Client: A tryptophan sits on one of the strands at this site, with a tyrosine and several aliphatic side chains nearby. The target is a VOC family protein from Pseudomonadota.

Target: MIAEFEKVVVDVPDLERGLEFWGKLTGLEPGYVDPAGKFMGLGRKTTDGDVNSVILLQHVDHMGSGGSTHIDLKVKDVEAAIPKIEAMGGKLKKTPAFYPDQQSALLEWAVMQDPWGTPFCIIRSPV

Starting binder: SYRAALRDLRRLMQEAASPADIHRRFLELMARLRREGASPALLARLRRKFQHLISHFAAVAWDEAGFGPGGPNSPEAERRRRQ

Structure prediction before any mutation:
Amino acid sequence: MIAEFEKVVVDVPDLERGLEFWGKLTGLEPGYVDPAGKFMGLGRKTTDGDVNSVILLQHVDHMGSGGSTHIDLKVKDVEAAIPKIEAMGGKLKKTPAFYPDQQSALLEWAVMQDPWGTPFCIIRSPV
Amino acid sequence: SYRAALRDLRRLMQEAASPADIHRRFLELMARLRREGASPALLARLRRKFQHLISHFAAVAWDEAGFGPGGPNSPEAERRRRQ
């Protein structure tokens, strides 16, 4: 296994309506709520009582041509994962970077494509 | 206890002013718990939870890099370049 599924990010023009649709459809519960109101997470309650999000709703002002839904995958090592994914027919679309910056990095991340051009994100947390 | 540590983690996520502030506060929390004698297992569990909680910042980074709707690297922009 090269990467572990983390979550899918789904664009919605309305977080409340998105929560209603995806929550009813999947039975997933709200968990994370971004303080700036940009995101809402949906997931399953853990034994800790937390909700680990598997769907992250992202507010957008307008849906583009089909939205920009994408998958986030967790990897142990971003640099090592890239050639393994390429050997499977994937492509590197964006080279690794740190977020928000290298000194205060919460994440190291890169953008890959599957063999048919579907982009996805691989992530690692340096902390 | 883990429940108490998790409560503190949730508080820092709520109160932090920025992603860099989240990073700083988490390192401070881990250092404090270590000084208080928290087990390596508790610290590992808390770090794993933190990693799940901050993973949504990948979506923020994605959007800021222009992959989101209307951005230069969005699916729509890529399609226009291929035509």

Consultant: That is the target's Trp109, and the binder's third helix lies across the surrounding strands. Every structure and binding effect here is computed, not observed.

Client: In the first round, what are R10P and F50Y likely to do to binding?

Consultant: Likely nothing. Pro10 gives up the first helix's salt bridge to the target's Asp50. On the third helix, Tyr50 keeps the phenylalanine's contact with the target's Val127 but leaves Leu106. The salt bridge looks dispensable, and the starting design remains the current lead.

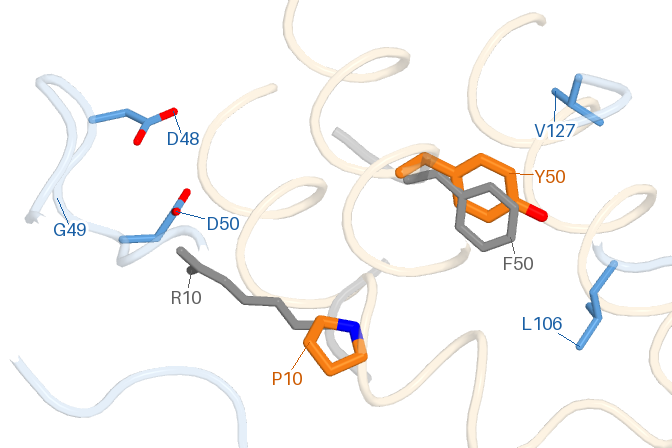
R10P and F50Y near the target's Asp50, Leu106 and Val127, with old side chains gray, new ones orange and target residues blue. Here and below, any dashes link polar atoms that lie close in one sampled model; some don't hold up in repeat predictions, and the text doesn't count them.

Client: Are V60Y and W62Y bad news for binding?

Consultant: Neither good nor bad, by prediction. In the third helix, Tyr60 trades the target's Tyr99 for Lys38 and a hydrogen bond to Asp34. Tyr62, smaller than tryptophan, keeps the target's His70, Val111 and Cys121 but loses Pro119 and Phe120. Gains and losses may cancel, and the pair is set aside.

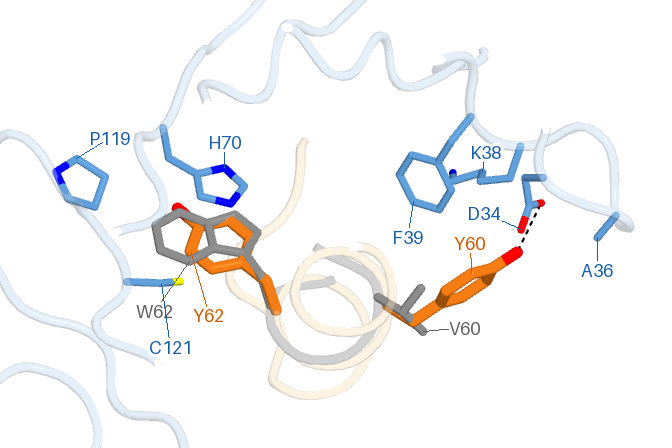
V60Y and W62Y with the target's Asp34, Lys38, Phe39, His70 and Cys121.

Client: Verdict on H23R with W62Y?

Consultant: Computed to be beneficial. On the second helix, Arg23 gives up the histidine's contact with the target's Leu106 but hydrogen-bonds to the backbone of Ala105, plausibly helped by its longer reach. Tyr62 sits as it did last round. Neither mutation is tested alone, so they share the credit and both enter the current lead.

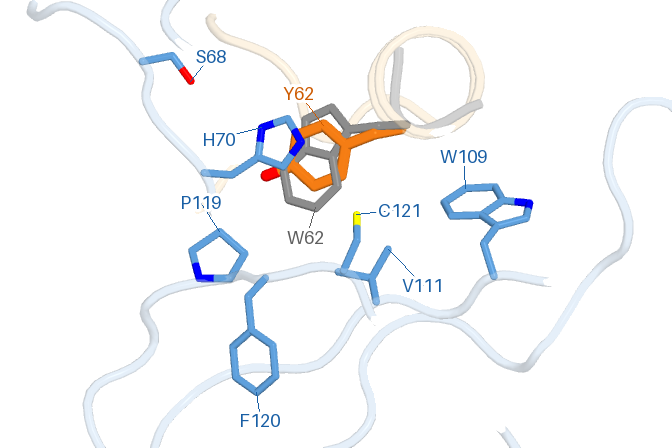
W62Y among the target's His70, Trp109, Val111, Pro119 and Cys121.

Client: Are H52E and F67A expected to be affinity-enhancing or affinity-reducing?

Consultant: Expected to be strongly reducing. His52, on the third helix, hydrogen-bonds to the target's Glu6 and the Ser53 backbone; glutamate loses both and may be repelled by Glu6. In the following loop, Ala67 abandons the target's Lys93, Lys94 and Val111. The whole binder shifts, and either loss could be responsible.

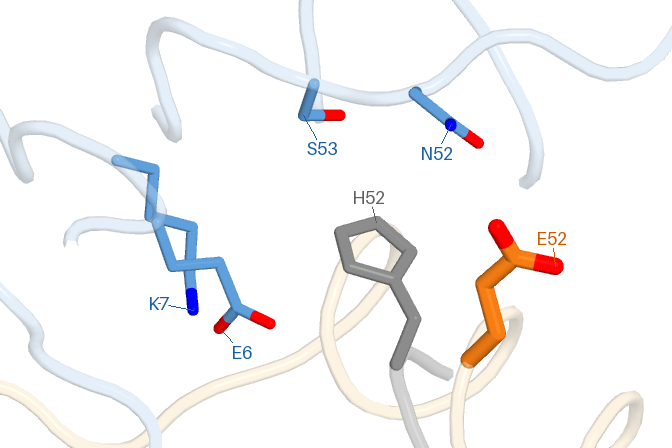
H52E beside the target's Glu6, Lys7, Asn52 and Ser53.

Client: Would F50M and F67E be a step backward?

Consultant: Yes, predicted binding worsens. Met50 no longer holds the target's Val127. Glu67 forms a salt bridge with the target's Lys93 and still touches Val111, but leaves Lys94. Lysines have long hydrocarbon stems, so a ring lying across them may be worth more than an opposite charge, though Met50 clouds that reading.

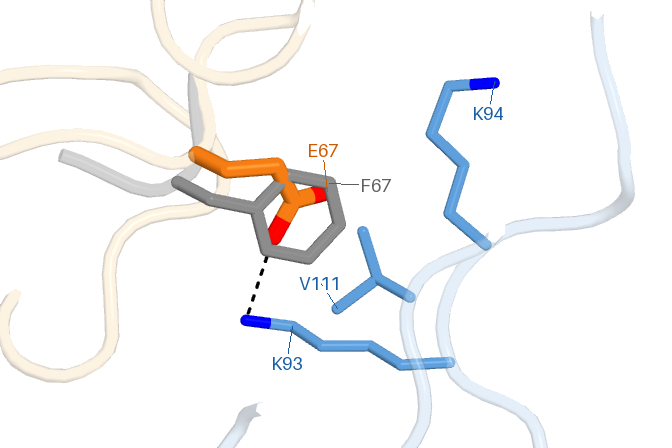
F67E with the target's Lys93, Lys94 and Val111.

Client: Are F67I and E76A something I'd regret ordering?

Consultant: Probably; modelled binding gets much worse. Ile67 retains the target's Lys94 and Val111 but misses Lys93, and the binder's Ala65 slips off Trp109. Glu76, on the fourth helix, only grazes the target's Ser65, so I suspect position 67, where a branched side chain may substitute poorly for a flat ring.

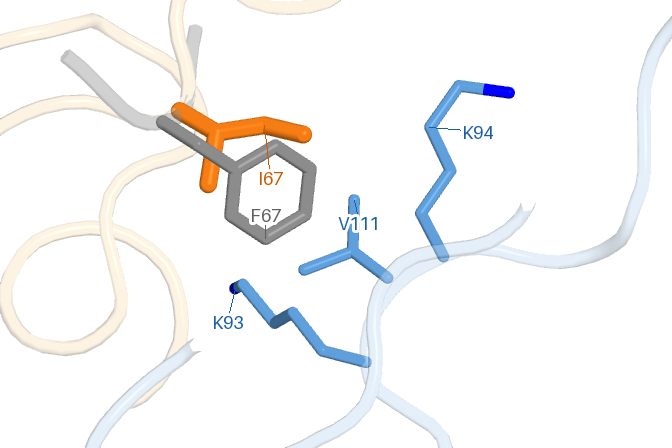
F67I with the target's Lys93, Lys94 and Val111.

Client: What are R10N and S55A likely to do?

Consultant: Likely leave binding as it is. The salt bridge to the target's Asp50 goes again. Ala55, in the third helix, stays against the target's Glu6 but drops the hydrogen bonds to Lys7. New hydrogen bonds to the target's Val33 backbone and Gln58 may compensate. The current lead stands.

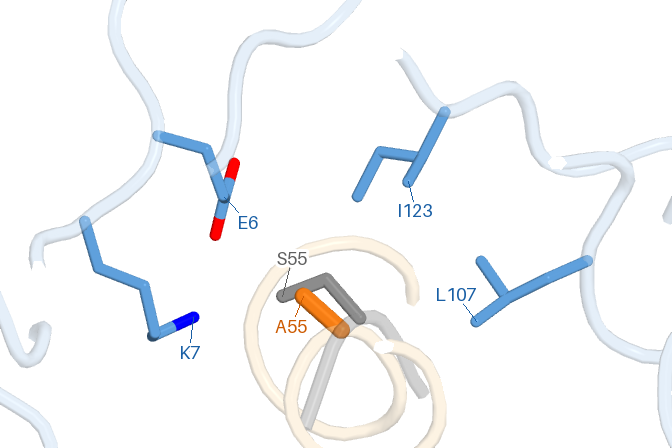
S55A near the target's Glu6, Lys7, Leu107 and Ile123.

Client: Is I22V with F67H bad news?

Consultant: Yes, the prediction is for weaker binding. Val22, on the second helix, still meets the target's Leu106, and His67 still meets Lys93, Lys94 and Val111. Those contacts don't explain the drop, though both replacements are smaller and histidine is more polar, which could bury less greasy surface.

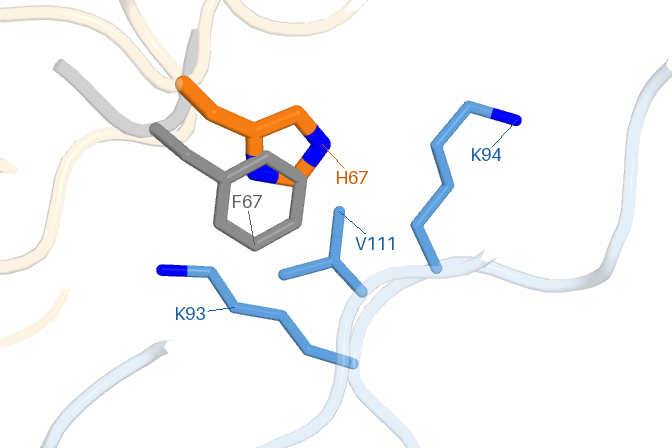
F67H with the target's Lys93, Lys94 and Val111.

Client: Verdict on R23V and H56N?

Consultant: Predicted to be severely detrimental, with no reliable placement of the binder, so I can only describe what is removed. Arg23 supplies the hydrogen bond to the target's Ala105 backbone. His56, on the third helix, nestles against the target's Lys7, Tyr32 and Leu56 and hydrogen-bonds to Ser53. Asparagine may be too small to fill that space.

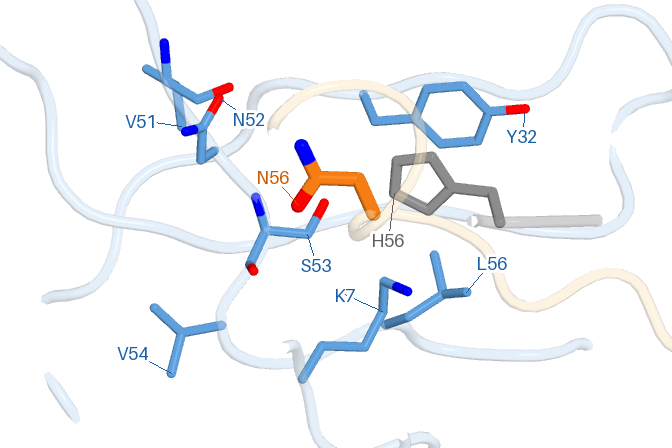
H56N, laid onto the earlier design's pose, near the target's Lys7, Tyr32, Ser53 and Leu56.

Client: Should F26I and R48W enhance or reduce affinity?

Consultant: They're expected to reduce it. Ile26, on the second helix, keeps the contact with the target's Val127. In the third helix, Trp48 reaches the target's Lys74, where arginine had no lasting partner, but the binder's Gln51 loses its hydrogen bond to that lysine. The added bulk may disturb more than it contributes.

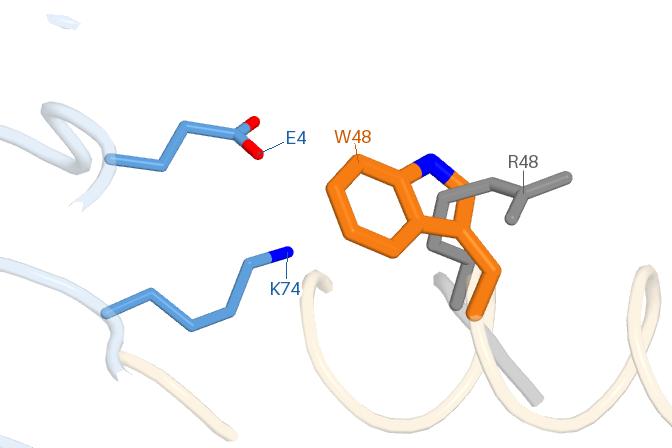
R48W near the target's Glu4 and Lys74.

Client: Would A58L and A65K be a step backward?

Consultant: Yes, a large one in the predictions. Ala58, in the third helix, touches the target's Ile123; leucine also reaches Asp72, Trp109 and Cys121. Lys65 keeps alanine's neighbours, the target's Lys94 and Trp109, but puts like charges together. Leucine may crowd the helix, as the binder's Ala59 loses the target's Val9. Extra contact needn't mean better fit.

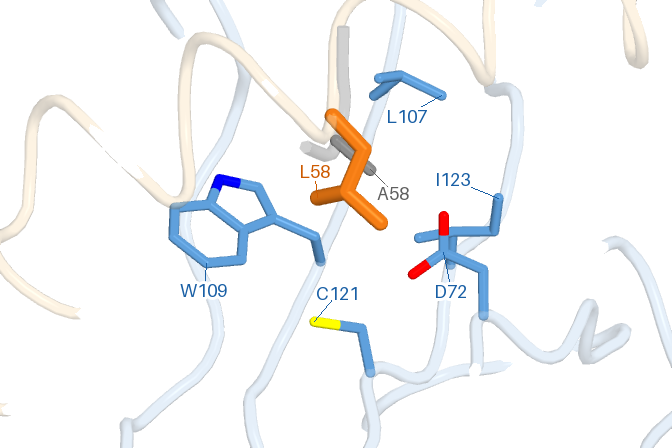
A58L among the target's Asp72, Trp109, Cys121 and Ile123.

Client: Would I regret ordering R23V with A58M?

Consultant: Probably; computed binding gets worse. Val23 touches the target's Ser104 and Leu106, but its side chain cannot hydrogen-bond to Ala105 and it loses Val127. Met58 reaches the same target residues as leucine did, including the charged Asp72, an awkward neighbour for a greasy side chain. Either mutation could carry the cost.

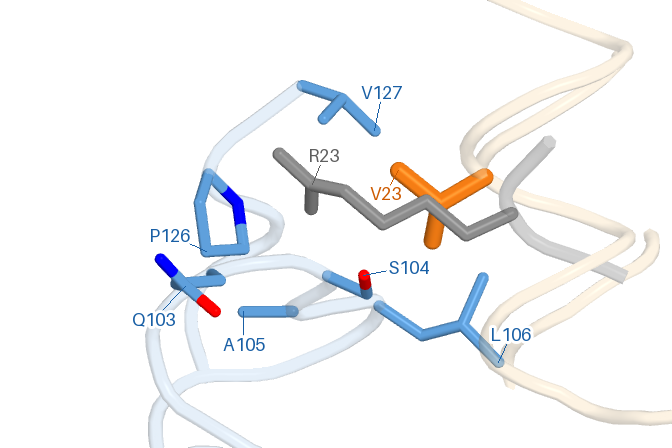
R23V beside the target's Ser104, Ala105, Leu106 and Val127.

Client: What are R23V and A61I likely to do?

Consultant: Likely diminish binding greatly; no trustworthy complex emerges. In the current lead, the third helix's Ala61 tucks against the target's Tyr99 and Trp109, where isoleucine may not fit. Val23 allowed a bound arrangement last round, which casts suspicion on Ile61 without isolating it.

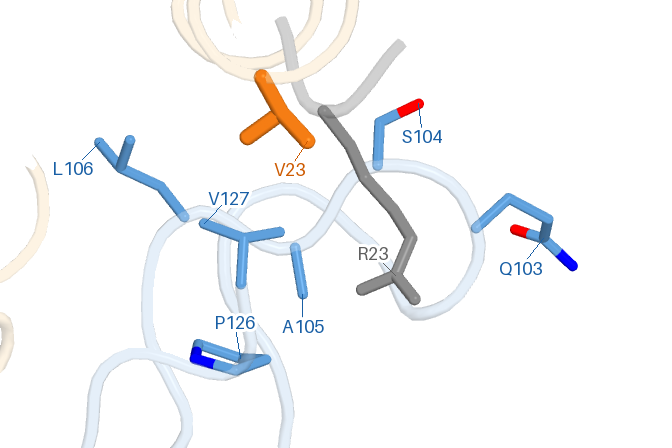
R23V with the target's Gln103, Ser104, Ala105, Leu106 and Val127.

Client: Are Q51V and E76A bad news?

Consultant: No, they're predicted to make little difference, and neither is kept. Val51, in the third helix, stays against the target's Ser125 but loses the hydrogen bond to Lys74. Ala76 gives up only a glancing touch on the target's Ser65. That tolerance strengthens my suspicion of Ile67 in the earlier pairing.

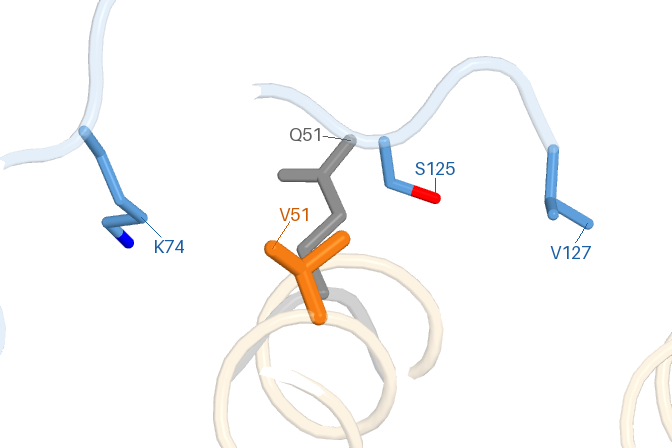
Q51V near the target's Lys74, Ser125 and Val127.

Client: Verdict on A61S and E76I?

Consultant: Strongly detrimental, as modelled. Ser61 keeps the target's Trp109 but loses Tyr99, and the binder's Ala65 comes off Trp109. Ile76 skims the target's Ser65 much as glutamate does. I infer that a hydroxyl is unwelcome between those aromatic rings; with the isoleucine result, position 61 seems to need something both small and nonpolar.

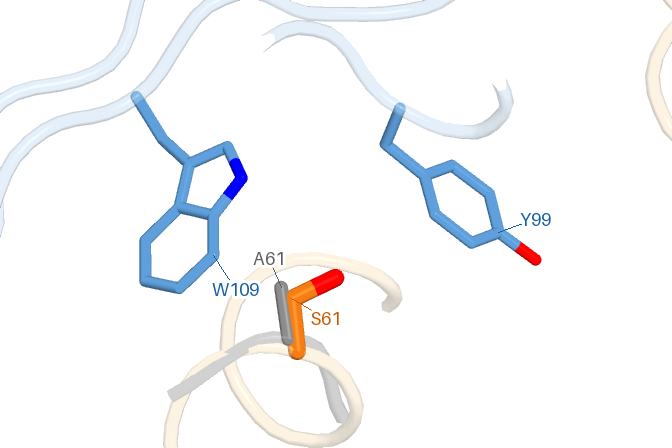
A61S with the target's Tyr99 and Trp109.

Client: Are F50Y and I54V expected to enhance or reduce affinity?

Consultant: Expected to enhance it. Tyr50 keeps the target's Val127. One helical turn along, Val54 retains the target's Leu106 while releasing Leu107 and Ser125, and the binder's Gln51 regains a hydrogen bond to the Val127 backbone. The smaller side chain may let the helix settle, though the pair isn't separated. Both join the current lead.

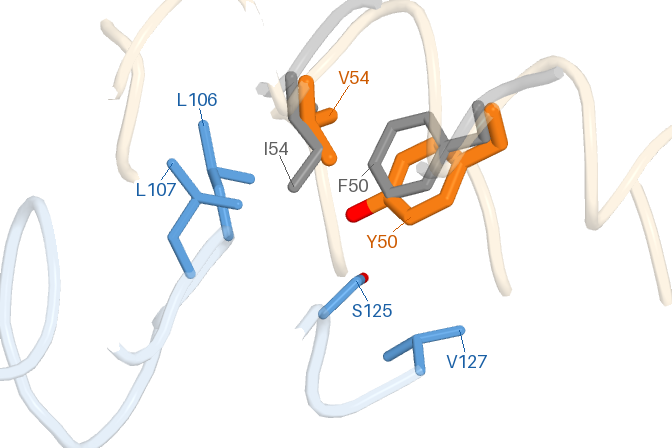
F50Y and I54V with the target's Leu106, Leu107, Ser125 and Val127.

Client: Would P19L and M30R be a step backward?

Consultant: No, a predicted step forward. Leu19, on the second helix, keeps proline's contacts with the target's Tyr99 and Pro100 and adds Leu106, plausibly covering that hydrophobic patch more fully. Further along, Arg30 just brushes the target's Val127, where methionine made no lasting contact. Leucine looks the likelier contributor, but both are carried forward together.

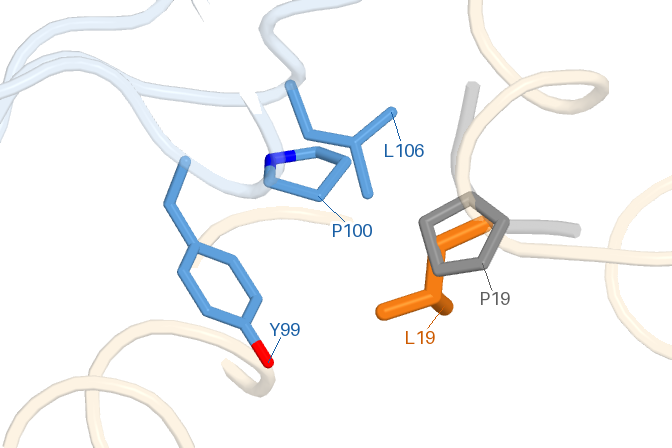
P19L beside the target's Tyr99, Pro100 and Leu106.

Client: Would I regret ordering R10Y and P69N?

Consultant: Probably; predicted binding weakens. Tyr10 replaces the salt bridge to the target's Asp50 with a hydrogen bond. In the loop, Asn69 hydrogen-bonds to the target's Asp11 and the Gly66 and Gly67 backbone, but loses proline's contacts with Val60 and Met63. Since earlier rounds tolerate losing Arg10, I suspect the loss of proline's rigidity and nonpolar surface.

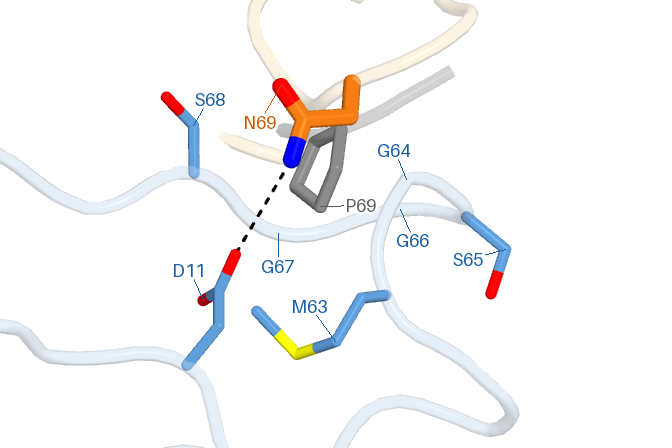
P69N near the target's Asp11, Met63, Gly66, Gly67 and Ser68.

Client: Which design comes out best overall?

Consultant: The one carrying P19L, H23R, M30R, F50Y, I54V and W62Y. It is predicted to bind far better than the start, with a confidently modelled interface.

Its sequence: SYRAALRDLRRLMQEAASLADIRRRFLELRARLRREGASPALLARLRRKYQHLVSHFAAVAYDEAGFGPGGPNSPEAERRRRQ

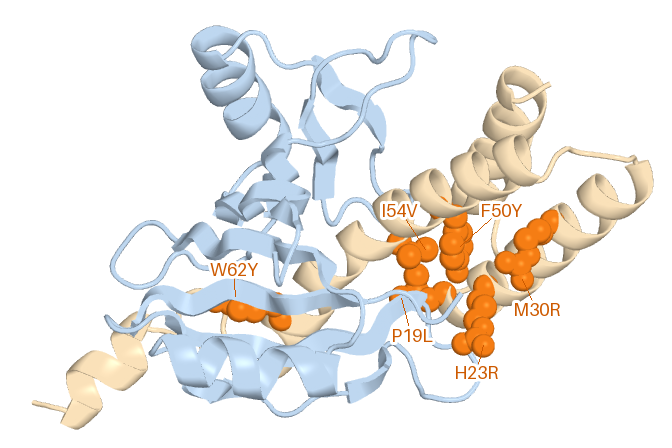
The final complex, with the target pale blue, the binder pale orange and the side chains that differ from the start as orange spheres.

Client: So what does this target want from a binder?

Consultant: Bearing in mind that the mutations all come in pairs, the predictions favor a third helix lying close to the strands, with alanine at binder position 58 against the target's Ile123 and at 61 against Tyr99 and Trp109. Around them, they favor histidines at 52 and 56 by the target's Glu6, Ser53 and Tyr32, an aromatic at 62 over His70 and Val111, phenylalanine at 67 across Lys93 and Lys94, and proline at 69.

Along the target's stretch from Tyr99 to Leu106 and its terminal Val127, they favor leucine at binder position 19, arginine at 23 for a backbone hydrogen bond, an aromatic at 50 and a compact valine at 54. Positions 10, 51 and 55 look more forgiving. They argue against bulk at 58 or 61, polarity at 61, glutamate at 52, valine at 23, and replacing Phe67 with something smaller or charged.